Changes to a minibinder against a cyanobacterial DUF4332 protein

The starting design was a three-helix minibinder of 72 residues, modelled against a DUF4332 domain-containing protein from Cyanobacteriota. All structures were computed, and every effect on binding reported here is a prediction rather than a measurement.

Target: MQGKSWPINKLPRLDETTRSRLESLGIQTTEDLLKKGQTAAGKSAIAHHLQQKPQQINKWLIMADLARVESVGCDYCGLLLHGGIASIEQLSQMHPQKLHRQILKLQVSLFKRKDYCPPVETVQKWIQEAKQLIINN

Starting design: MSKEIKDLFKELKKLLEKAEKTGKRSLIINAQVVIYDIAELKAKQHPTGKTGKEVAKELKKLVERLKKIVDS

Computed backbone of the complex, before any changes:
């Protein structure tokens, strides 16, 4: 699997109890999570073992996929998820200015400030790196 | 019910401000993602039904998680 892999505890909203339960399934990295969560059966098994809703497992899987883009990482995978991006394929097809506007709107609507939003140059880098991962696959 | 949810959301924004004072980027990012999830739950709120009560319960859980993250 190409792209960046992270220690599983770097994913947002992943507490120590969840990390421990994932470790008992042989999941220590975001790559491990993606491999075991590729199928509906795999997702269901993880959700059952974690005692978590399938929706939360899907969120972690999407964030783990987006975090394969190094400049996104665990810092921006949650922002992209809630900005409506569900895969590196989708990210690679976005227009940088459109995506920047989407995440800026999200940030301003929630926080009444612009400075949590990365600059458009960062968004351009995300998209470029995502395209590179798709090409090198 | 609406007032309770508004008060919880105000508390969450104060907790994000505390996270910023730490200067720790990973803590700030995690706090923001909690707030995104809470905003999603708030949008699903039904003002007059059991769904609204269940949403308030989940919001309280997420607020407590954010407190632990910020205060750790």
């Amino acid at each position: 699997m190409q792209g960046k892999s992270w220690p599983i505890n770097k994913l947002p909203r992943l507490d120590e109890t969840t990390r421990s339960r994932l470790e008992s399934l042989g999941i220590q990295t975001t790559e491990d999570l993606l491999k075991k969560g590729q199928t509906a059966a795999g997702k269901s098994a993880i959700a059952h073992h974690l005692q978590q809703k399938p929706q939360q497992i899907n969120k972690w899987l999407i964030m783990a996929d987006l975090a394969r883009v190094e400049s996104v990482g665990c810092d921006y995978c949650g922002l992209l998820l809630h900005g409506g991006i569900a895969s590196i394929e989708q990210l690679s097809q976005m227009h940088p200015q459109k995506l920047h506007r989407q995440i800026l709107k999200l940030q301003v609507s929630l926080f009444k400030r612009k400075d949590y939003c990365p600059p458009v140059e960062t968004v351009q880098k995300w998209i470029q790196e995502a395209k590179q991962l798709i090409i090198n696959n | 019910m609406s007032k309770e949810i508004k008060d919880l959301f105000k508390e969450l924004k104060k907790l994000l401000e505390k996270a910023e004072k730490t200067g720790k980027r990973s803590l700030i990012i995690n706090a923001q993602v909690v707030i995104y999830d809470i905003a999603e739950l708030k949008a699903k709120q039904h003002p007059t039904g059991k769904t609204g009560k269940e949403v308030a319960k989940e919001l309280k859980k997420l607020v407590e998680r954010l407190k632990k993250i910020v205060d750790s």

Binder helix 2 made most of the contacts. Its Tyr36 lay against target Gly78, Leu79, His82, Leu106, Leu110 and Phe111. Salt bridges joined its Arg25 to target Asp75, Asp37 to target Arg13 and Lys59, and Glu40 to target Lys59. From helix 1, Leu16 rested on target Phe111 and Tyr116, and Glu20 paired with target Arg113.

1. The first mutant combined Val33Glu and Val63Ala. Val33 in helix 2 had touched target Pro12, Arg13 and Gly78, while Val63 in helix 3 had no steady partner. It ranked far higher than the start and became the current lead. Glu33 hydrogen-bonded to target His82, and Ala63 met target Phe111. Helix 1 exchanged its Leu16 contacts and Glu20 salt bridge for bridges from Glu4 and Glu11 to target Lys53 and Arg13, respectively. The binder seemed to have reseated, though neither change could be credited alone.

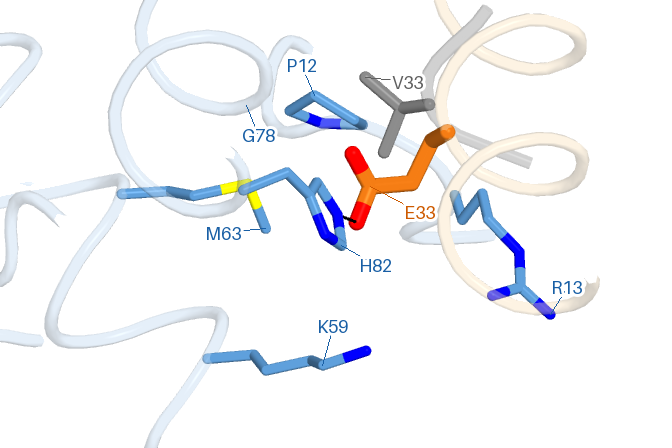
Val33Glu (old side chain gray, new orange) with target residues in blue, including Pro12, Arg13 and His82. Dashes in these pictures mark polar contacts in a single prediction; the text follows the consensus of the predictions, so the two can differ.

2. Glu4Gly replaced the helix 1 residue paired with target Lys53. The mutant ranked lower. Gly4 had no stable contact, suggesting that the salt bridge was useful, although glycine may also have loosened the helix.

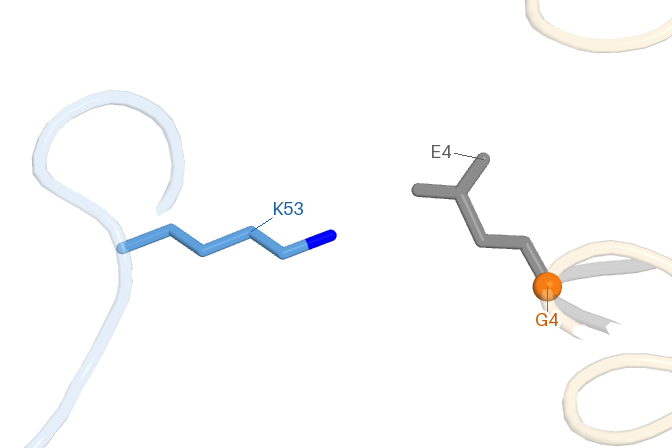
Glu4Gly with target Lys53.

3. Asp37Glu lengthened the helix 2 acid that bridged target Arg13 and Lys59. This mutant ranked higher and was carried forward. Glu37 gave up Arg13 but kept the Lys59 bridge and packed against target Lys59 and His82, while binder Glu40 also engaged both. The extra methylene probably allowed a closer fit without sacrificing charge.

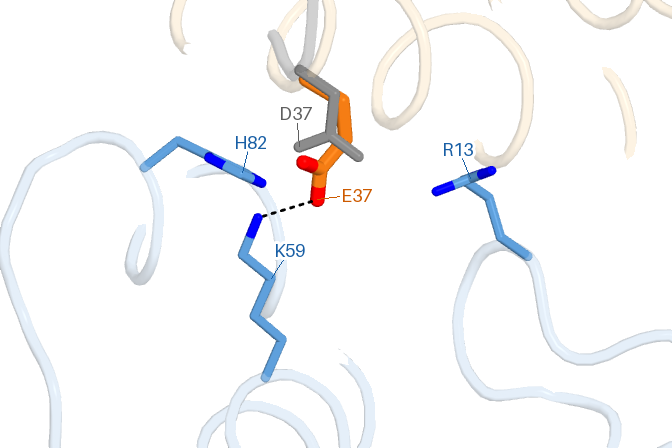
Asp37Glu with target Arg13, Lys59 and His82.

4. Leu8Glu altered a helix 1 residue that only grazed target Arg13. It ranked far below the current lead. Glu8 found no partner, the bridges from binder Glu4 and Glu11 vanished, and Leu16 and Glu20 resumed starting contacts. Leucine may have held helix 1 in place through packing within the binder.

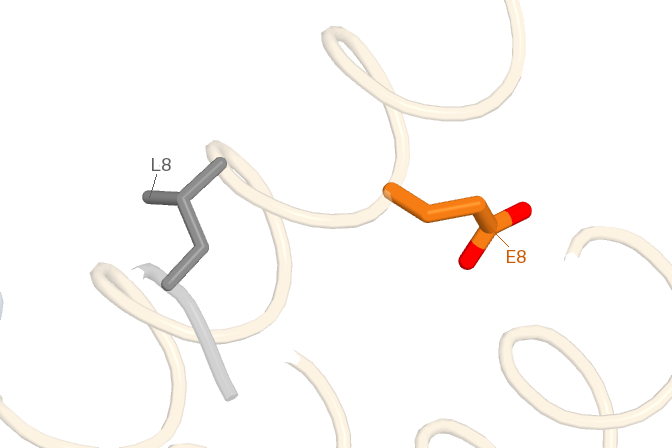
Leu8Glu, with the old binder laid onto the new pose.

5. Asp7Lys reversed a helix 1 charge that had no lasting target contact. The ranking was essentially unchanged, and the current lead was kept. Lys7 also stayed clear of the target, which probably explained the tolerance.

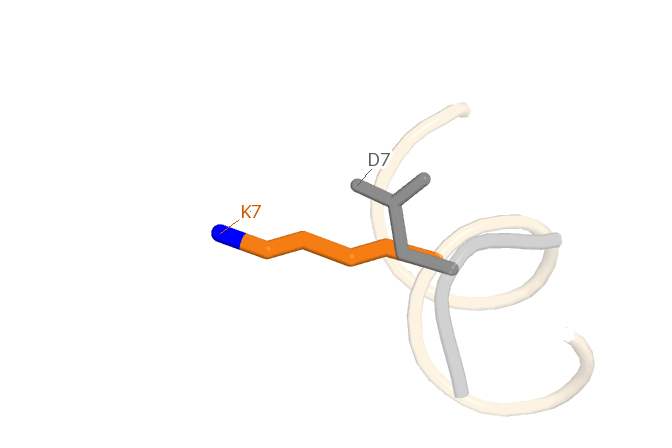
Asp7Lys, with no target residue close enough to draw.

6. Arg25Ser was paired with Asp71Asn. Arg25 in helix 2 had bridged target Asp75; Asp71 in helix 3 had bridged target Arg113 and hydrogen-bonded to target Tyr116. Together they ranked lower. Ser25 lost contact, and Asn71 kept only the hydrogen bond. Either missing salt bridge could have contributed.

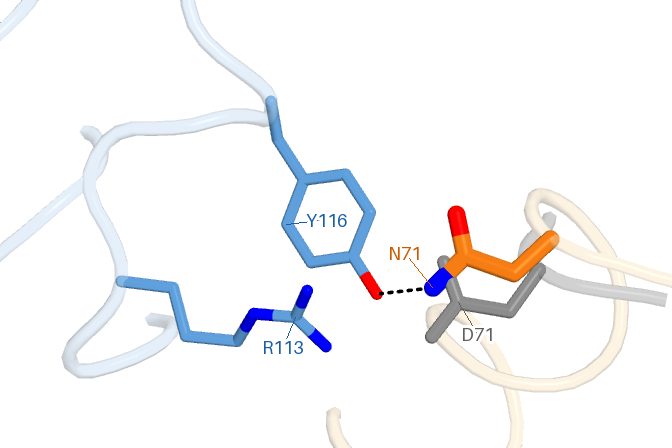
Asp71Asn with target Arg113 and Tyr116.

7. Ile35Tyr enlarged a helix 2 residue resting on target Leu110 and Phe111. The result ranked far lower. Tyr35 touched only Phe111, and helix 1 lost its Glu4 and Glu11 bridges as it regained starting contacts. The polar hydroxyl may have been poorly accommodated beside this hydrophobic patch.

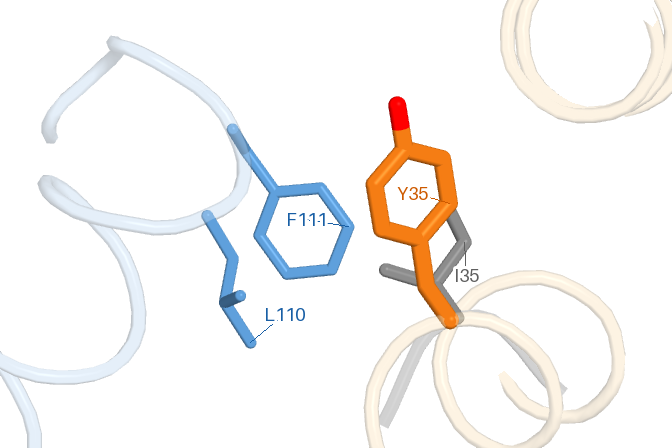
Ile35Tyr with target Leu110 and Phe111.

8. Arg25Tyr and Glu40Ile came together in helix 2. Arg25 had paired with target Asp75, while Glu40 had bridged target Lys59 and hydrogen-bonded to target His82. This mutant ranked far lower. Tyr25 merely leaned on Asp75, and Ile40 only brushed His82. Lost polar pairing was a plausible cause, but the two effects were not separated.

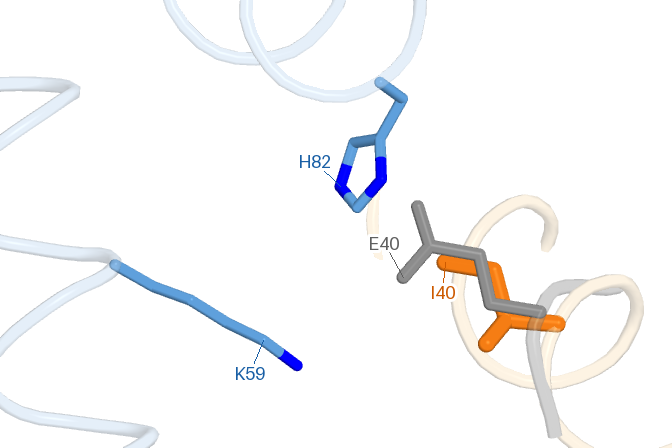
Glu40Ile with target Lys59 and His82.

9. Arg25Lys exchanged one base for another opposite target Asp75. It ranked far lower. Lys25 still formed the salt bridge, but the pose shifted and helix 1 reverted toward its starting contacts. Charge alone was apparently insufficient; the reach and shape of arginine may have steadied the binder.

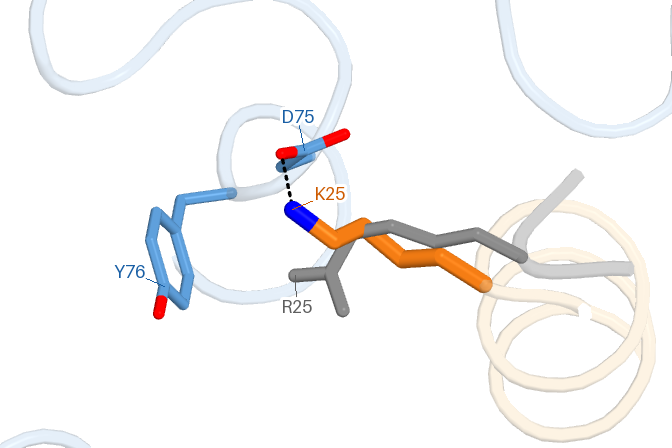
Arg25Lys with target Asp75 and Tyr76.

10. Ile35Phe put a plain aromatic ring where isoleucine had touched target Leu110 and Phe111. The mutant ranked about level with the current lead and was not adopted. Phe35 contacted only Phe111, and binder Tyr36 gained a hydrogen bond to target Gln107, while binder Lys67 lost its hold on Phe111. The comparison with tyrosine implicated the hydroxyl more than the bulk or the lost Leu110 contact.

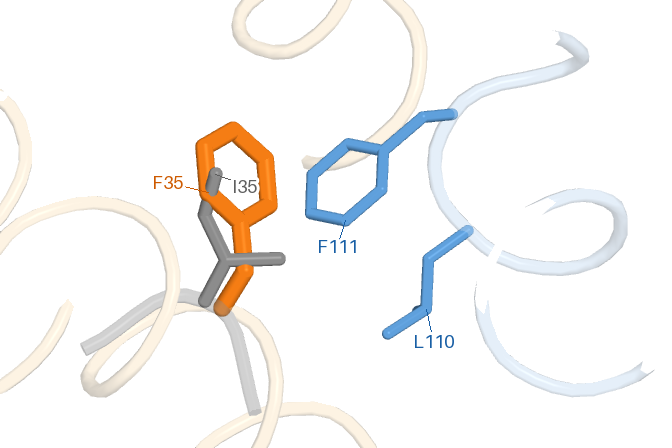
Ile35Phe with target Leu110 and Phe111.

11. Val70Ile added a carbon to a helix 3 residue lying against target Tyr116. The ranking hardly moved, so valine stayed. Ile70 made the same contact, suggesting that either branched side chain sufficed. Binder Glu40 lost its bridge to target Lys59 without evident net cost.

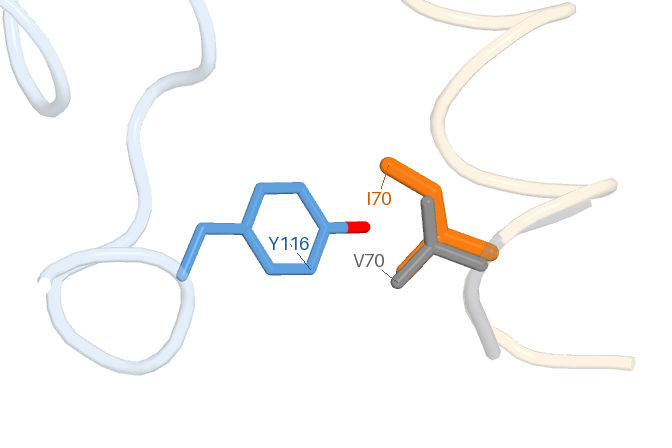
Val70Ile with target Tyr116.

12. Leu66Tyr changed a helix 3 residue that packed against target Phe111. Ranking higher, this mutant became the current lead. Tyr66 reached both Phe111 and target Tyr116, and binder Gln32 and Tyr36 gained hydrogen bonds to target Gln107. The larger ring probably covered the aromatic patch more fully.

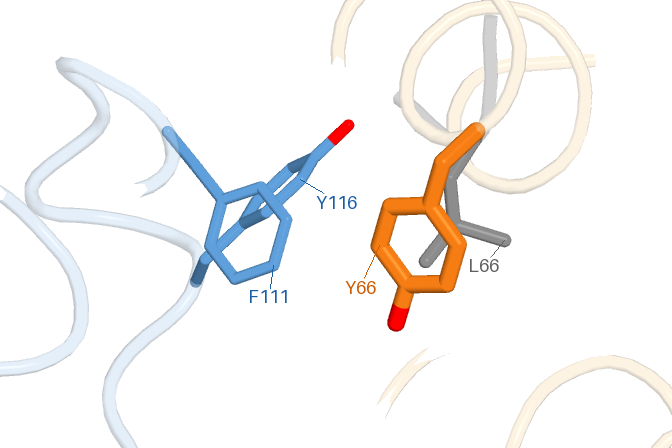
Leu66Tyr with target Phe111 and Tyr116.

13. Glu11Leu replaced the helix 1 acid paired with target Arg13. It ranked lower. Leu11 scarcely reached Arg13, and binder Gln32 lost its bond to target Gln107. Binder Glu37 picked up a bridge to Arg13 and Glu33 one to target Lys59, but these apparently did not compensate for the lost pairing.

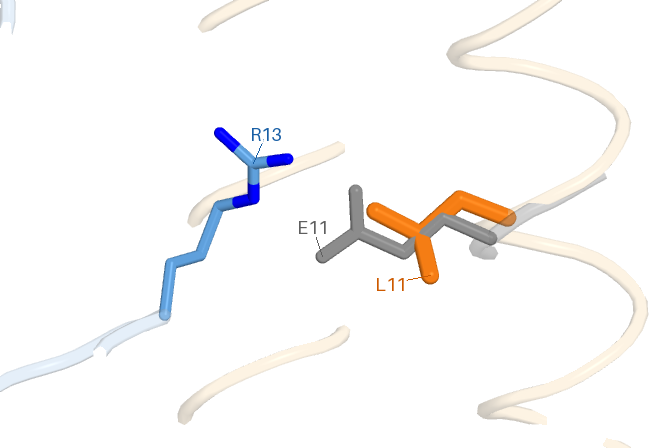
Glu11Leu with target Arg13.

14. Glu37Trp accompanied Tyr66Glu. Glu37 had bridged target Lys59, and Tyr66 had covered target Phe111 and Tyr116. The pair ranked far lower. Trp37 lay against target Gln55, Gln56 and Lys59 without a salt bridge, while Glu66 made only glancing contacts. Both removing an acid from a basic site and adding one to an aromatic patch may have hurt.

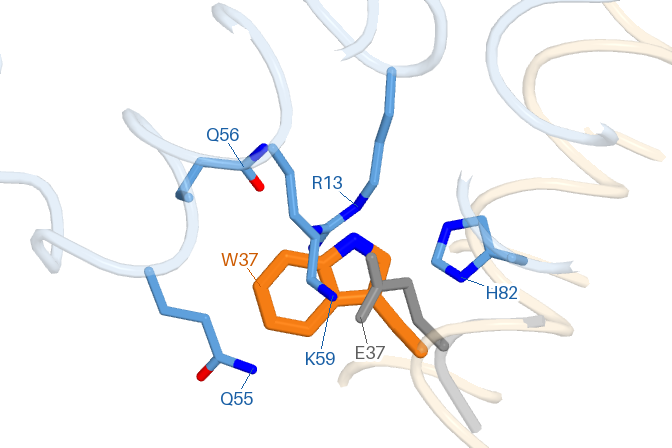
Glu37Trp with target residues including Gln55, Gln56 and Lys59.

15. Arg25Thr and Asp71Asn changed the partners of target Asp75 and of target Arg113 and Tyr116, respectively. This mutant ranked far below the current lead. Neither new residue held a steady contact, and binder Gln32 lost its bond to target Gln107. As in mutant 6, the missing salt bridges were a likely cause, with their shares unresolved.

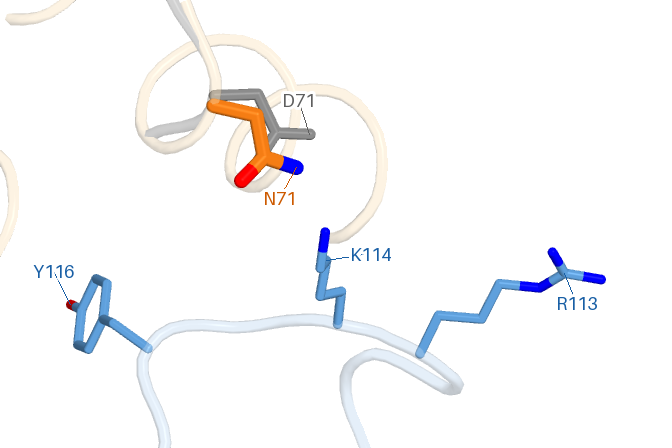
Asp71Asn with target Arg113, Lys114 and Tyr116.

16. Gln32Phe and Glu40Trp replaced helix 2 residues hydrogen-bonded to target Gln107 and His82, respectively. The combination ranked far lower. Phe32 packed against target Leu79, Leu110 and Phe111, but Trp40 found no stable partner, and binder Tyr36 lost target Leu79 and Gln107. The added packing seemingly did not offset these losses, though neither change was tested alone.

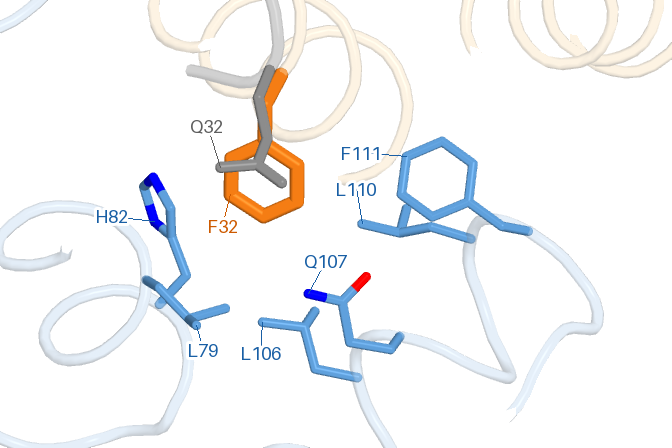
Gln32Phe with target residues including Leu79, Gln107, Leu110 and Phe111.

17. Ile35Asn introduced an amide where isoleucine had met target Leu110 and Phe111. It ranked far lower. Asn35 retained only Phe111, and binder Lys67 lost its hydrogen bond to that residue's backbone. Taken with tyrosine and phenylalanine, this suggested that the position needed a nonpolar side chain.

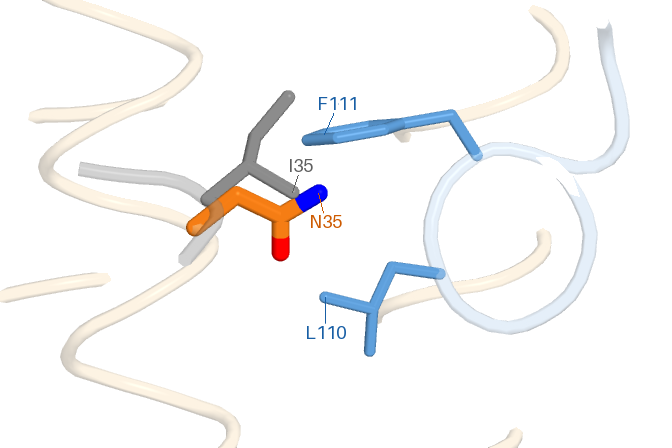
Ile35Asn with target Leu110 and Phe111.

18. Arg25Tyr was combined with Tyr36Leu. Arg25 had bridged target Asp75; Tyr36 had packed among target Leu79, His82, Leu106 and Leu110 and hydrogen-bonded to target Gln107. The mutant ranked far lower. No reliable pose emerged, so new contacts could not be assigned. Losing the central ring may have mattered, but changing Arg25 had already proved costly by itself.

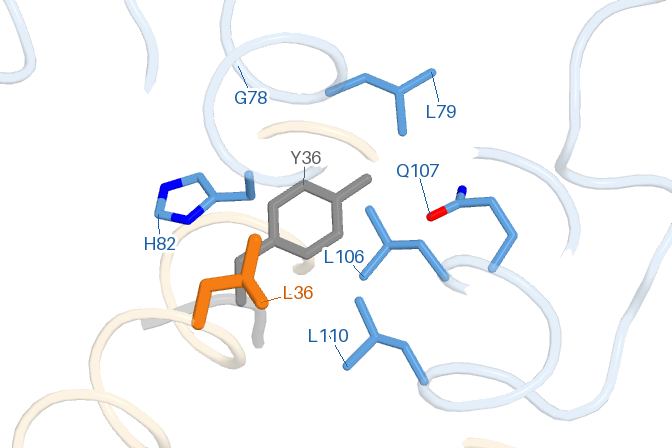
Tyr36Leu with target residues including Leu79, His82, Gln107 and Leu110.

The best design overall was mutant 12, carrying Val33Glu, Asp37Glu, Val63Ala and Leu66Tyr. It ranked far higher than the start, and its interface was predicted with confidence.

Final design: MSKEIKDLFKELKKLLEKAEKTGKRSLIINAQEVIYEIAELKAKQHPTGKTGKEVAKELKKLAERYKKIVDS

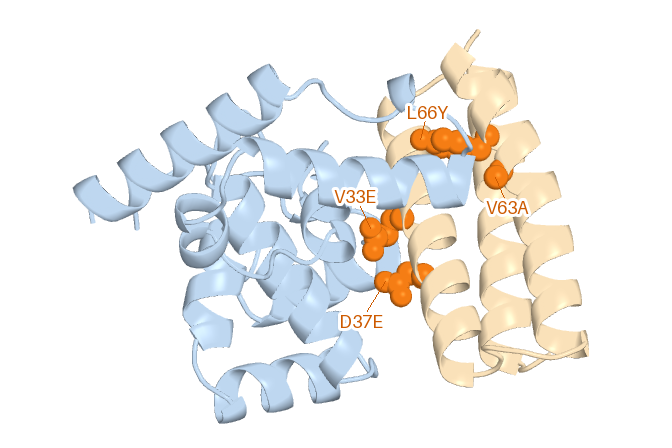
The final complex, with the target pale blue, the binder pale orange and side chains that differ from the start as orange spheres.

The predictions favored a hydrophobic center ringed by matched charges. At the center, binder Tyr36 sat among target Leu79, His82, Leu106 and Leu110, although its contribution was never isolated. Position 35 needed a nonpolar residue, isoleucine or phenylalanine, against target Phe111. Tyrosine at 66 was preferred over leucine for covering target Phe111 and Tyr116, with alanine at 63 and valine or isoleucine at 70 alongside.

Around that center, the predictions favored arginine at binder position 25 for target Asp75, and glutamates at 4, 11 and 37 for target Lys53, Arg13 and Lys59, respectively. Support for Glu33 and Glu40 at target His82, Gln32 at target Gln107 and Asp71 at target Arg113 came only from paired changes. The changes to avoid were polar groups at 35, an acid in place of Leu8, removal of the favored charges, and even the conservative swap of Arg25 for lysine.